The target is a peptidase M23 domain-containing protein.

Target sequence: MGQRCWVWPANGKVILPYSTAEGGNKGIDIAGARGTPVYAAGAGKVVYVGNQLRGYGNLIMIKHNEDYITAYAHNDTMLVNNGQSVKAGQKIATMGSTDAASVRLHFQIRYRATAIDPLRYLPPQGSKPKC

Starting minibinder sequence: DNIERFSIRAKAKNVQMLEGEDKDGNPILMFIFDLKDGDDLVIIIDKAGKRVIMQLQKGDGTTISRSFELFSFEVTVDDDGDVSLRLLIRLLNQ

Folding the sequences together gives this model.
Amino acid sequence: MGQRCWVWPANGKVILPYSTAEGGNKGIDIAGARGTPVYAAGAGKVVYVGNQLRGYGNLIMIKHNEDYITAYAHNDTMLVNNGQSVKAGQKIATMGSTDAASVRLHFQIRYRATAIDPLRYLPPQGSKPKC
Amino acid sequence: DNIERFSIRAKAKNVQMLEGEDKDGNPILMFIFDLKDGDDLVIIIDKAGKRVIMQLQKGDGTTISRSFELFSFEVTVDDDGDVSLRLLIRLLNQ
């Protein structure tokens, strides 16, 4: 049973798409100004908040159900704690450039052990969230 | 010696694996295991730095974190996507 209500985690241009190539991006990168709000893409429980995985910077991970987890990297500030429940569209962080070359959000959707293309699951950009 | 073996096995639906890099491009692995009773176990493996961090997130929101010296690890993923992780580690002084 997949997640049925995905919302965009940030407003901004996708500057790096998902790729299955070796070394390719495991999610999408969304450009924006420092401080741009970052939103939970779906309801769930925060299972990681920290910066111990170098290359991701300030990282939040949210478990939505037994199948899906999302990741939100390069954040400037993080507004949630480990174990916290969140709703879809809830502000969880601000966009930053931690461990990144420019201000951006790196966003992944993971199905079980596999990163998948977020653009196949997110609504068209600019459309209303379907939650 | 106080070197210990740690192992965990999980169905594909109960484990996430992420890969990052250190500043020299060496892999750093993160595993998130969904345990029973609402607990989650995060294991971060820095092979080049010979370190493992384990964070247990209890269902009540409590987080317990420990750091270990890493001697070796083995990851096995079977045809169903089930993951087995075995570590040879030593607890670092707090």
């Amino acid at each position: 049973m997949g997640q049925r209500c995905w919302v965009w985690p940030a407003n901004g241009k996708v500057i790096l798409p998902y790729s299955t190539a070796e070394g390719g991006n495991k999610g999408i990168d969304i450009a924006g100004a420092r401080g741009t709000p970052v939103y939970a893409a779906g309801a769930g429980k925060v299972v990681y908040v920290g910066n111990q995985l170098r290359g991701y910077g300030n990282l939040i991970m949210i478990k939505h159900n037994e199948d899906y987890i999302t990741a939100y990297a390069h954040n400037d500030t993080m507004l949630v704690n480990n174990g916290q429940s969140v709703k879809a569209g809830q502000k969880i962080a601000t966009m930053g450039s931690t461990d990144a070359a420019s201000v951006r959000l790196h966003f992944q959707i993971r199905y079980r052990a596999t990163a998948i293309d977020p653009l196949r699951y997110l609504p068209p950009q600019g459309s209303k969230p379907k939650c | 010696d106080n070197i210990e073996r740690f192992s965990i096995r999980a169905k594909a639906k109960n484990v996430q694996m992420l890969e990052g890099e250190d500043k020299d491009g060496n892999p750093i692995l993160m595993f998130i295991f969904d345990l029973k009773d609402g607990d989650d176990l995060v294991i971060i493996i820095d092979k080049a730095g010979k370190r493992v961090i384990m964070q247990l997130q209890k269902g009540d929101g409590t987080t317990i974190s420990r750091s270990f010296e890493l001697f070796s690890f083995e990851v096995t993923v079977d045809d169903d996507g089930d993951v087995s992780l075995r570590l040879l580690i030593r607890l670092l002084n707090q």

All structures and binding outcomes here are computed predictions, and none has been measured.

## Candidate 1: positions 17 and 18

Together, the p.Met17Trp and p.Leu18Glu swaps compromise predicted affinity for the target. In the starting binder's second strand, Met17 makes a backbone hydrogen bond to target Arg110, and Leu18 rests against target Leu53, Tyr56, Met61 and Arg110. The candidate cannot be placed reliably, so its contacts are unknown. A carboxylate may suit this largely hydrophobic patch poorly, but the two swaps cannot be judged separately. The starting design remains the baseline.

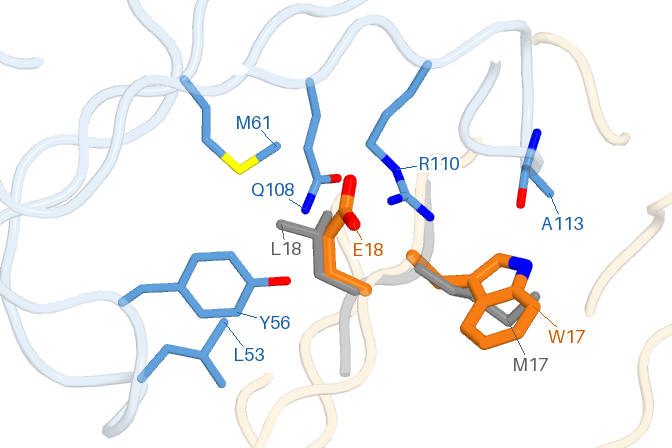
The p.Met17Trp and p.Leu18Glu swaps are overlaid on the starting pose near target Leu53, Tyr56, Met61 and Arg110, with old side chains gray, new ones orange and target residues blue. Dashes in these pictures mark polar contacts in a single prediction; only those that persist from model to model count as bonds in the text.

## Candidate 2: positions 22 and 57

Per the model, combining p.Asp22Leu and p.Gln57Leu probably enhances recognition of the target. In binder strand 2, Asp22 only grazes target Arg54, whereas Leu22 packs against target Gln52. In strand 5, Gln57 hydrogen-bonds to the target's Asn82 and Val47 backbone. Leu57 instead lies against target Val47 and Gly83, with a backbone hydrogen bond to target Lys45. Nonpolar packing at either site could account for the gain. Both swaps enter the baseline.

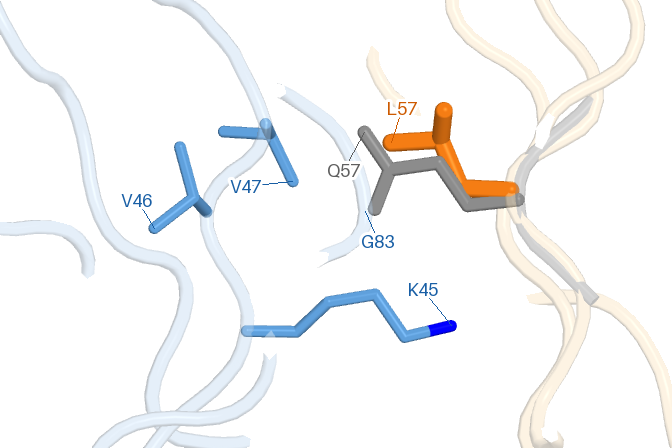
The p.Gln57Leu swap is shown near target Lys45, Val47 and Gly83, with the old binder overlaid on the new pose.

## Candidate 3: position 42

The p.Val42Ile swap probably impairs predicted binding. In binder strand 4, Val42 scarcely reaches target Val47, while the larger isoleucine settles against it. However, binder Ile32 loses contact with target Lys63, so the extra bulk may disturb nearby packing. The baseline keeps valine.

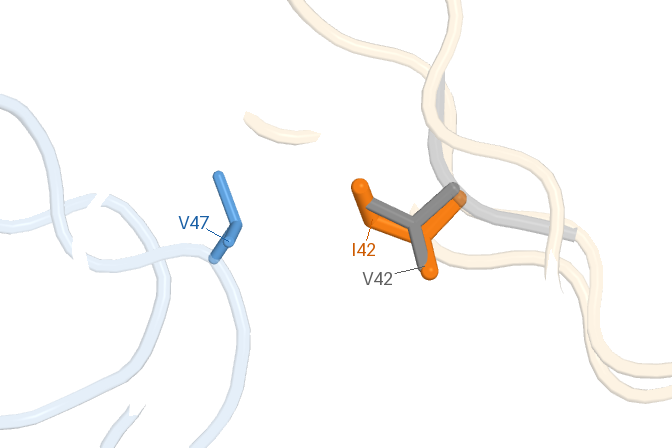
The p.Val42Ile swap is shown beside target Val47.

## Candidate 4: position 18

The predicted affinity with p.Leu18Asp trails far behind that of the baseline. Binder Leu18 packs against target Met61 and Arg110. Aspartate replaces this with a salt bridge to the same arginine, and binder Gln16 loses a hydrogen bond to the target's Ala113 backbone. The ion pair apparently cannot repay the lost packing and the cost of stripping water from a charge. Leucine stays.

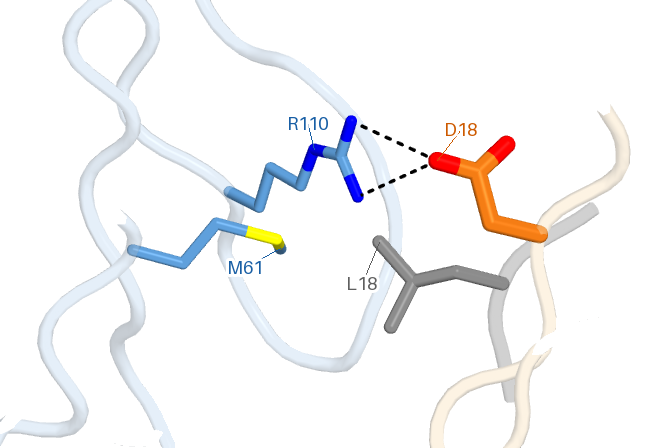
The p.Leu18Asp swap is shown with target Met61 and Arg110.

## Candidate 5: position 20

The p.Gly20Phe swap boosts predicted affinity for the target. Gly20, in binder strand 2, has no side chain and makes no lasting contact. Phenylalanine reaches target Leu53, Tyr56 and Met61, while binder Leu18 gains contacts with target Ile69 and Ala113. Covering this hydrophobic surface seems to outweigh losses elsewhere, including the bonds between binder Glu21 and target Arg54. This candidate becomes the baseline.

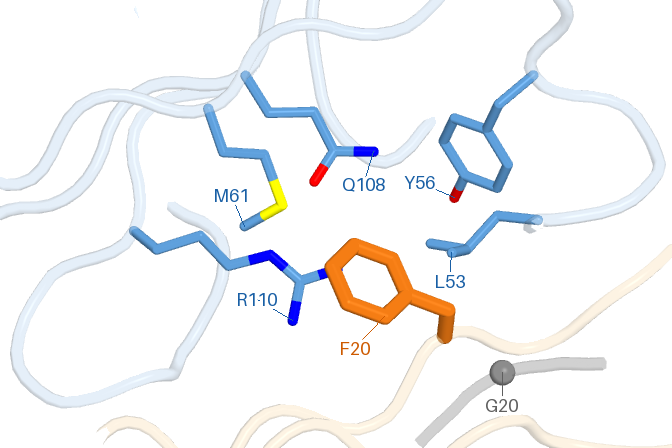
The p.Gly20Phe swap is shown among target Leu53, Tyr56, Met61 and Arg110.

## Candidate 6: positions 32 and 53

Per the model, pairing p.Ile32Tyr with p.Ile53Leu probably impairs recognition severely. In binder strand 3, Tyr32 keeps isoleucine's contact with target Val47 and adds target Lys63. In strand 5, either residue at 53 touches target Gln52. Binder Asp34 and Asp40 both lose salt bridges to target Lys63, so the bulky ring may disrupt this charged cluster, although the candidate does not isolate it. Neither swap is kept.

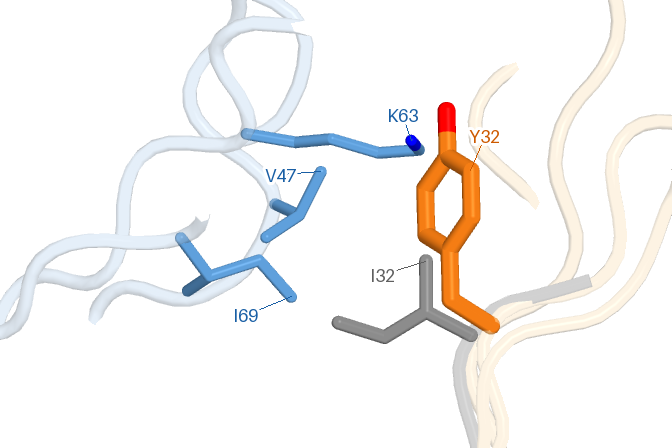
The p.Ile32Tyr swap is shown near target Val47, Lys63 and Ile69.

## Candidate 7: positions 22 and 28

The p.Leu22Asp and p.Ile28Ala swaps together probably weaken modelled binding. Binder Leu22, which now lies against target Arg54 and Tyr56, gives way to an aspartate that pairs with that arginine. In strand 3, shortening Ile28 nearly removes its contact with target Leu53. Both swaps shed hydrophobic packing, and either could be responsible. The baseline is unchanged.

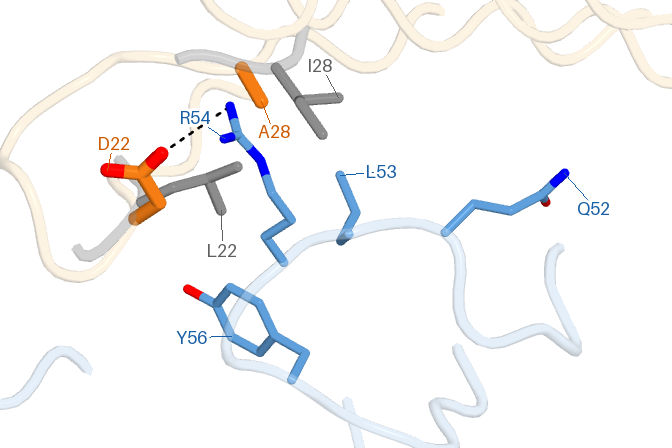
The p.Leu22Asp and p.Ile28Ala swaps are shown with target Gln52, Leu53, Arg54 and Tyr56.

## Candidate 8: position 24

The computed affinity with p.Asp24Trp roughly equals that of the baseline. Asp24, in a binder loop, forms a salt bridge with target Arg54, and tryptophan packs against that arginine instead. One interaction may simply substitute for the other. The swap is not carried forward.

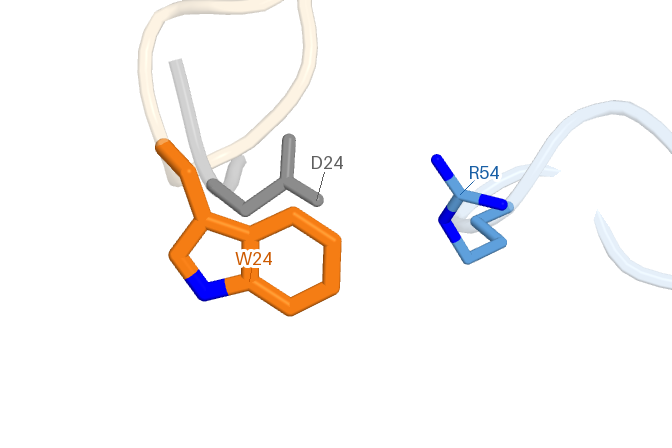
The p.Asp24Trp swap is shown beside target Arg54.

## Candidate 9: position 24

The p.Asp24Glu swap essentially spares predicted affinity. Glutamate keeps the binder loop's negative charge, yet only brushes target Arg54 where aspartate forms a salt bridge. This suggests that the bridge contributes little, as is common when water competes for the charges. Aspartate stays.

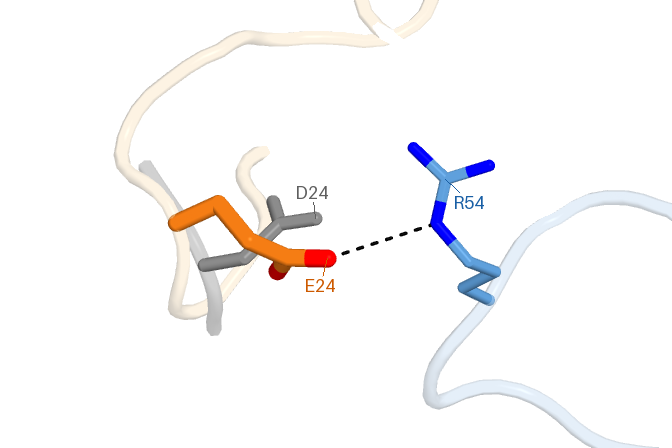
The p.Asp24Glu swap is shown near target Arg54.

## Candidate 10: positions 24 and 53

Per the model, p.Asp24Arg with p.Ile53Leu probably leaves recognition intact. Binder Arg24 gives up the bridge to target Arg54 and finds no stable partner, while Leu53 retains little of isoleucine's contact with target Gln52. Unless their effects cancel, both positions appear tolerant. Neither swap joins the baseline.

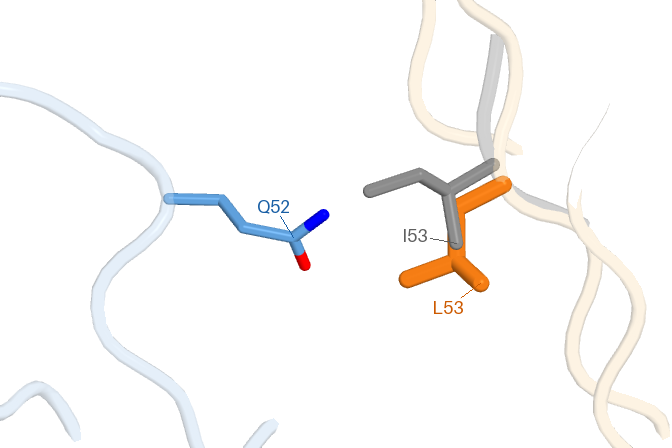
The p.Ile53Leu swap is shown beside target Gln52.

## Candidate 11: position 46

The p.Asp46Tyr swap probably causes a large drop in predicted binding. Asp46, in binder strand 4, forms a salt bridge with target Arg54, whereas tyrosine hydrogen-bonds to target Gln52. Contacts also shift farther away: binder Gln16 and Leu18 both leave target Ile69, and Leu18 also leaves target Arg110. The aspartate may help position the binder, or the ring may be too large here. The baseline keeps Asp46.

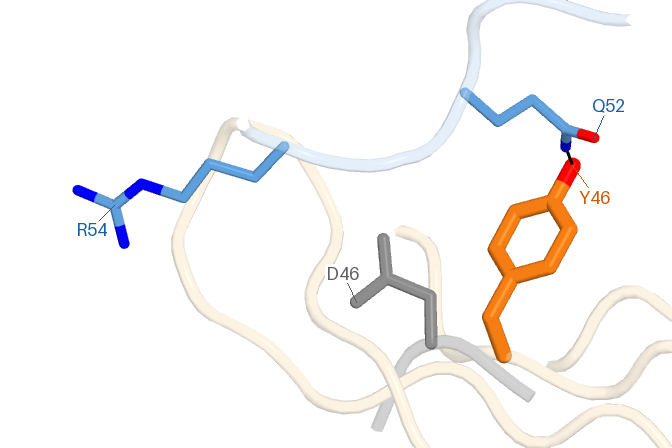
The p.Asp46Tyr swap is shown with target Gln52 and Arg54.

## Candidate 12: position 44

The affinity expected from p.Ile44Val about matches that of the baseline. Both side chains reach from binder strand 4 to target Tyr48, and binder Val42 gains contact with target Val47. A smaller branched hydrophobic residue seems sufficient, but with no clear advantage it is not adopted.

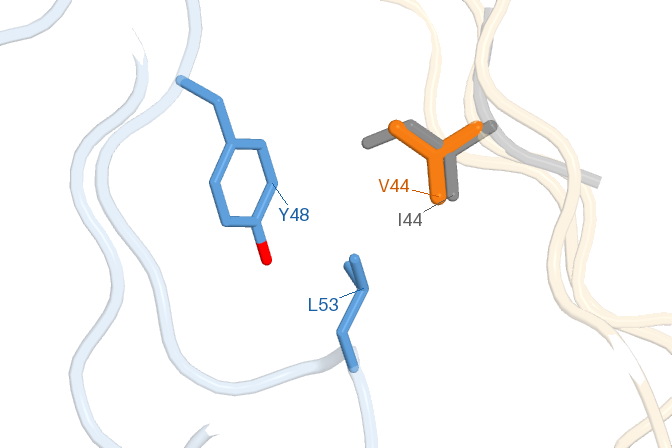
The p.Ile44Val swap is shown near target Tyr48 and Leu53.

## Candidate 13: position 20

The p.Phe20Leu swap largely preserves modelled affinity. Of binder Phe20's contacts with target Leu53, Tyr56 and Met61, leucine keeps only the last, while binder Leu22 picks up target Leu53. The benefit over glycine therefore seems to come from hydrophobic bulk, which need not be aromatic. Phenylalanine remains in the baseline.

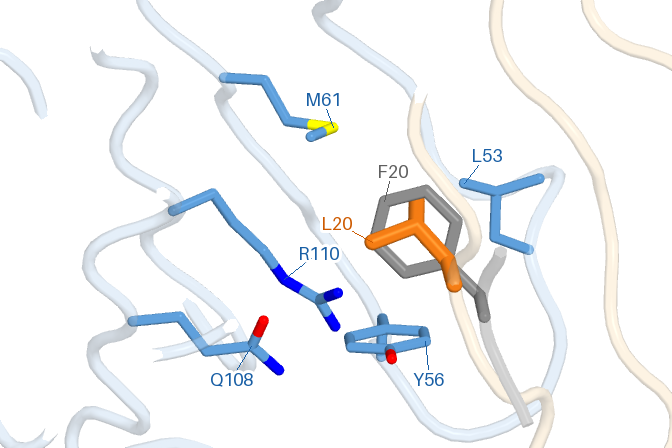
The p.Phe20Leu swap is shown among target Leu53, Tyr56, Met61 and Arg110.

## Candidate 14: position 58

Per the model, p.Lys58Arg probably enhances recognition of the target. Both side chains, in binder strand 5, merely skim target Lys45, so local contacts do not explain the gain. Elsewhere, binder Glu21 recovers its backbone hydrogen bond and salt bridge with target Arg54, while other contacts lapse, including binder Leu18's with target Ile69. Arg58 enters the baseline.

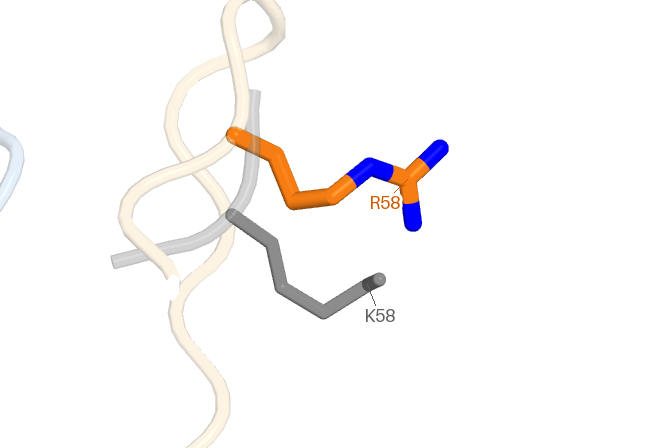
The p.Lys58Arg swap is shown with no target residue close enough to draw.

## Candidate 15: position 63

The p.Thr63Ile swap probably makes little difference to predicted binding. Thr63, in binder strand 6, makes only glancing contact with target Asn82 and Gly83, and isoleucine sits against both. These residues offer little hydrophobic surface, which may be why closer contact brings no clear benefit. Threonine stays.

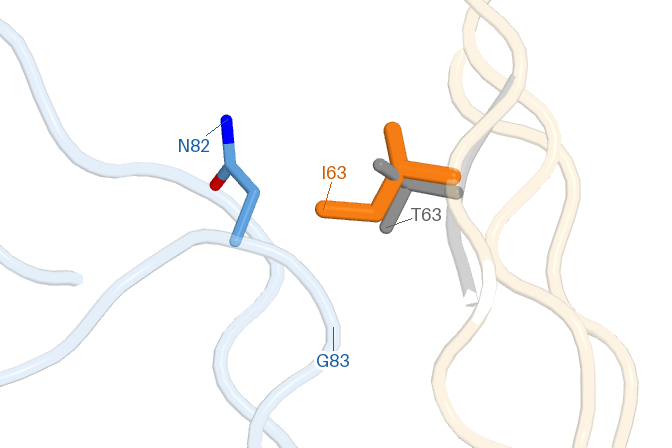
The p.Thr63Ile swap is shown beside target Asn82 and Gly83.

## Candidate 16: position 17

The predicted affinity with p.Met17Lys trails that of the baseline. Either residue in binder strand 2 hardly reaches target Ala113, leaving no clear local explanation. Binder Glu21 loses its bonds to target Arg54 as the contact changes seen with p.Lys58Arg reverse, which suggests an indirect effect on how the strand sits. Methionine is retained.

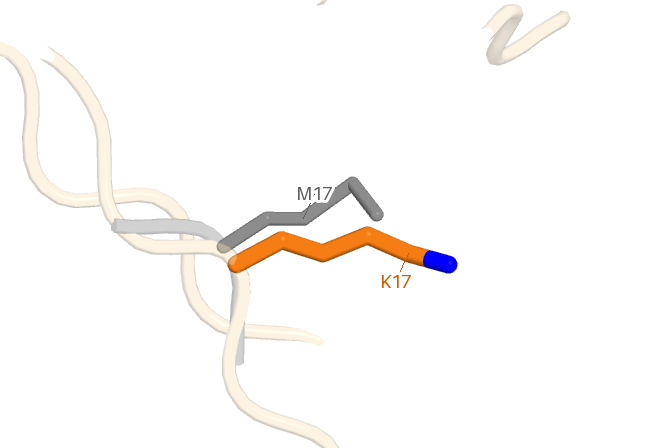
The p.Met17Lys swap is shown with no target residue near enough to include.

## The resulting design

Candidate 14 is the best overall, with predicted binding far better than that of the starting design. It carries p.Gly20Phe, p.Asp22Leu, p.Gln57Leu and p.Lys58Arg.

Final minibinder sequence: DNIERFSIRAKAKNVQMLEFELKDGNPILMFIFDLKDGDDLVIIIDKAGKRVIMQLLRGDGTTISRSFELFSFEVTVDDDGDVSLRLLIRLLNQ

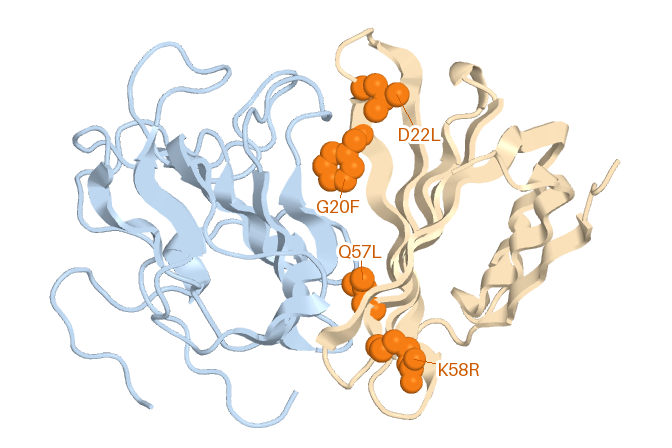
The whole complex is shown with the target pale blue, the binder pale orange and the side chains that differ from the start as orange spheres.

## What this target wants from a binder

The predictions favor hydrophobic side chains along binder strand 2: leucine at 18 against target Arg110 and Ala113, and phenylalanine or leucine at 20 against target Met61. Leucines at binder positions 22 and 57 are favored as a pair, the first beside target Gln52 and the second over target Val47. Binder Arg58 and Met17 each fare better than lysine, for reasons their own contacts do not reveal.

Around this packing, the favored designs meet the target's basic residues with acids: binder Asp34 and Asp40 at target Lys63, and binder Glu21 or Asp46 at target Arg54. Binder positions 24, 44 and 63 tolerate the swaps tried.

The predictions argue against an acid at binder position 18, tyrosine at 46 and isoleucine at 42, and against the combinations of Tyr32 with Leu53 and Asp22 with Ala28. In particular, they disfavor giving up hydrophobic packing to gain a salt bridge.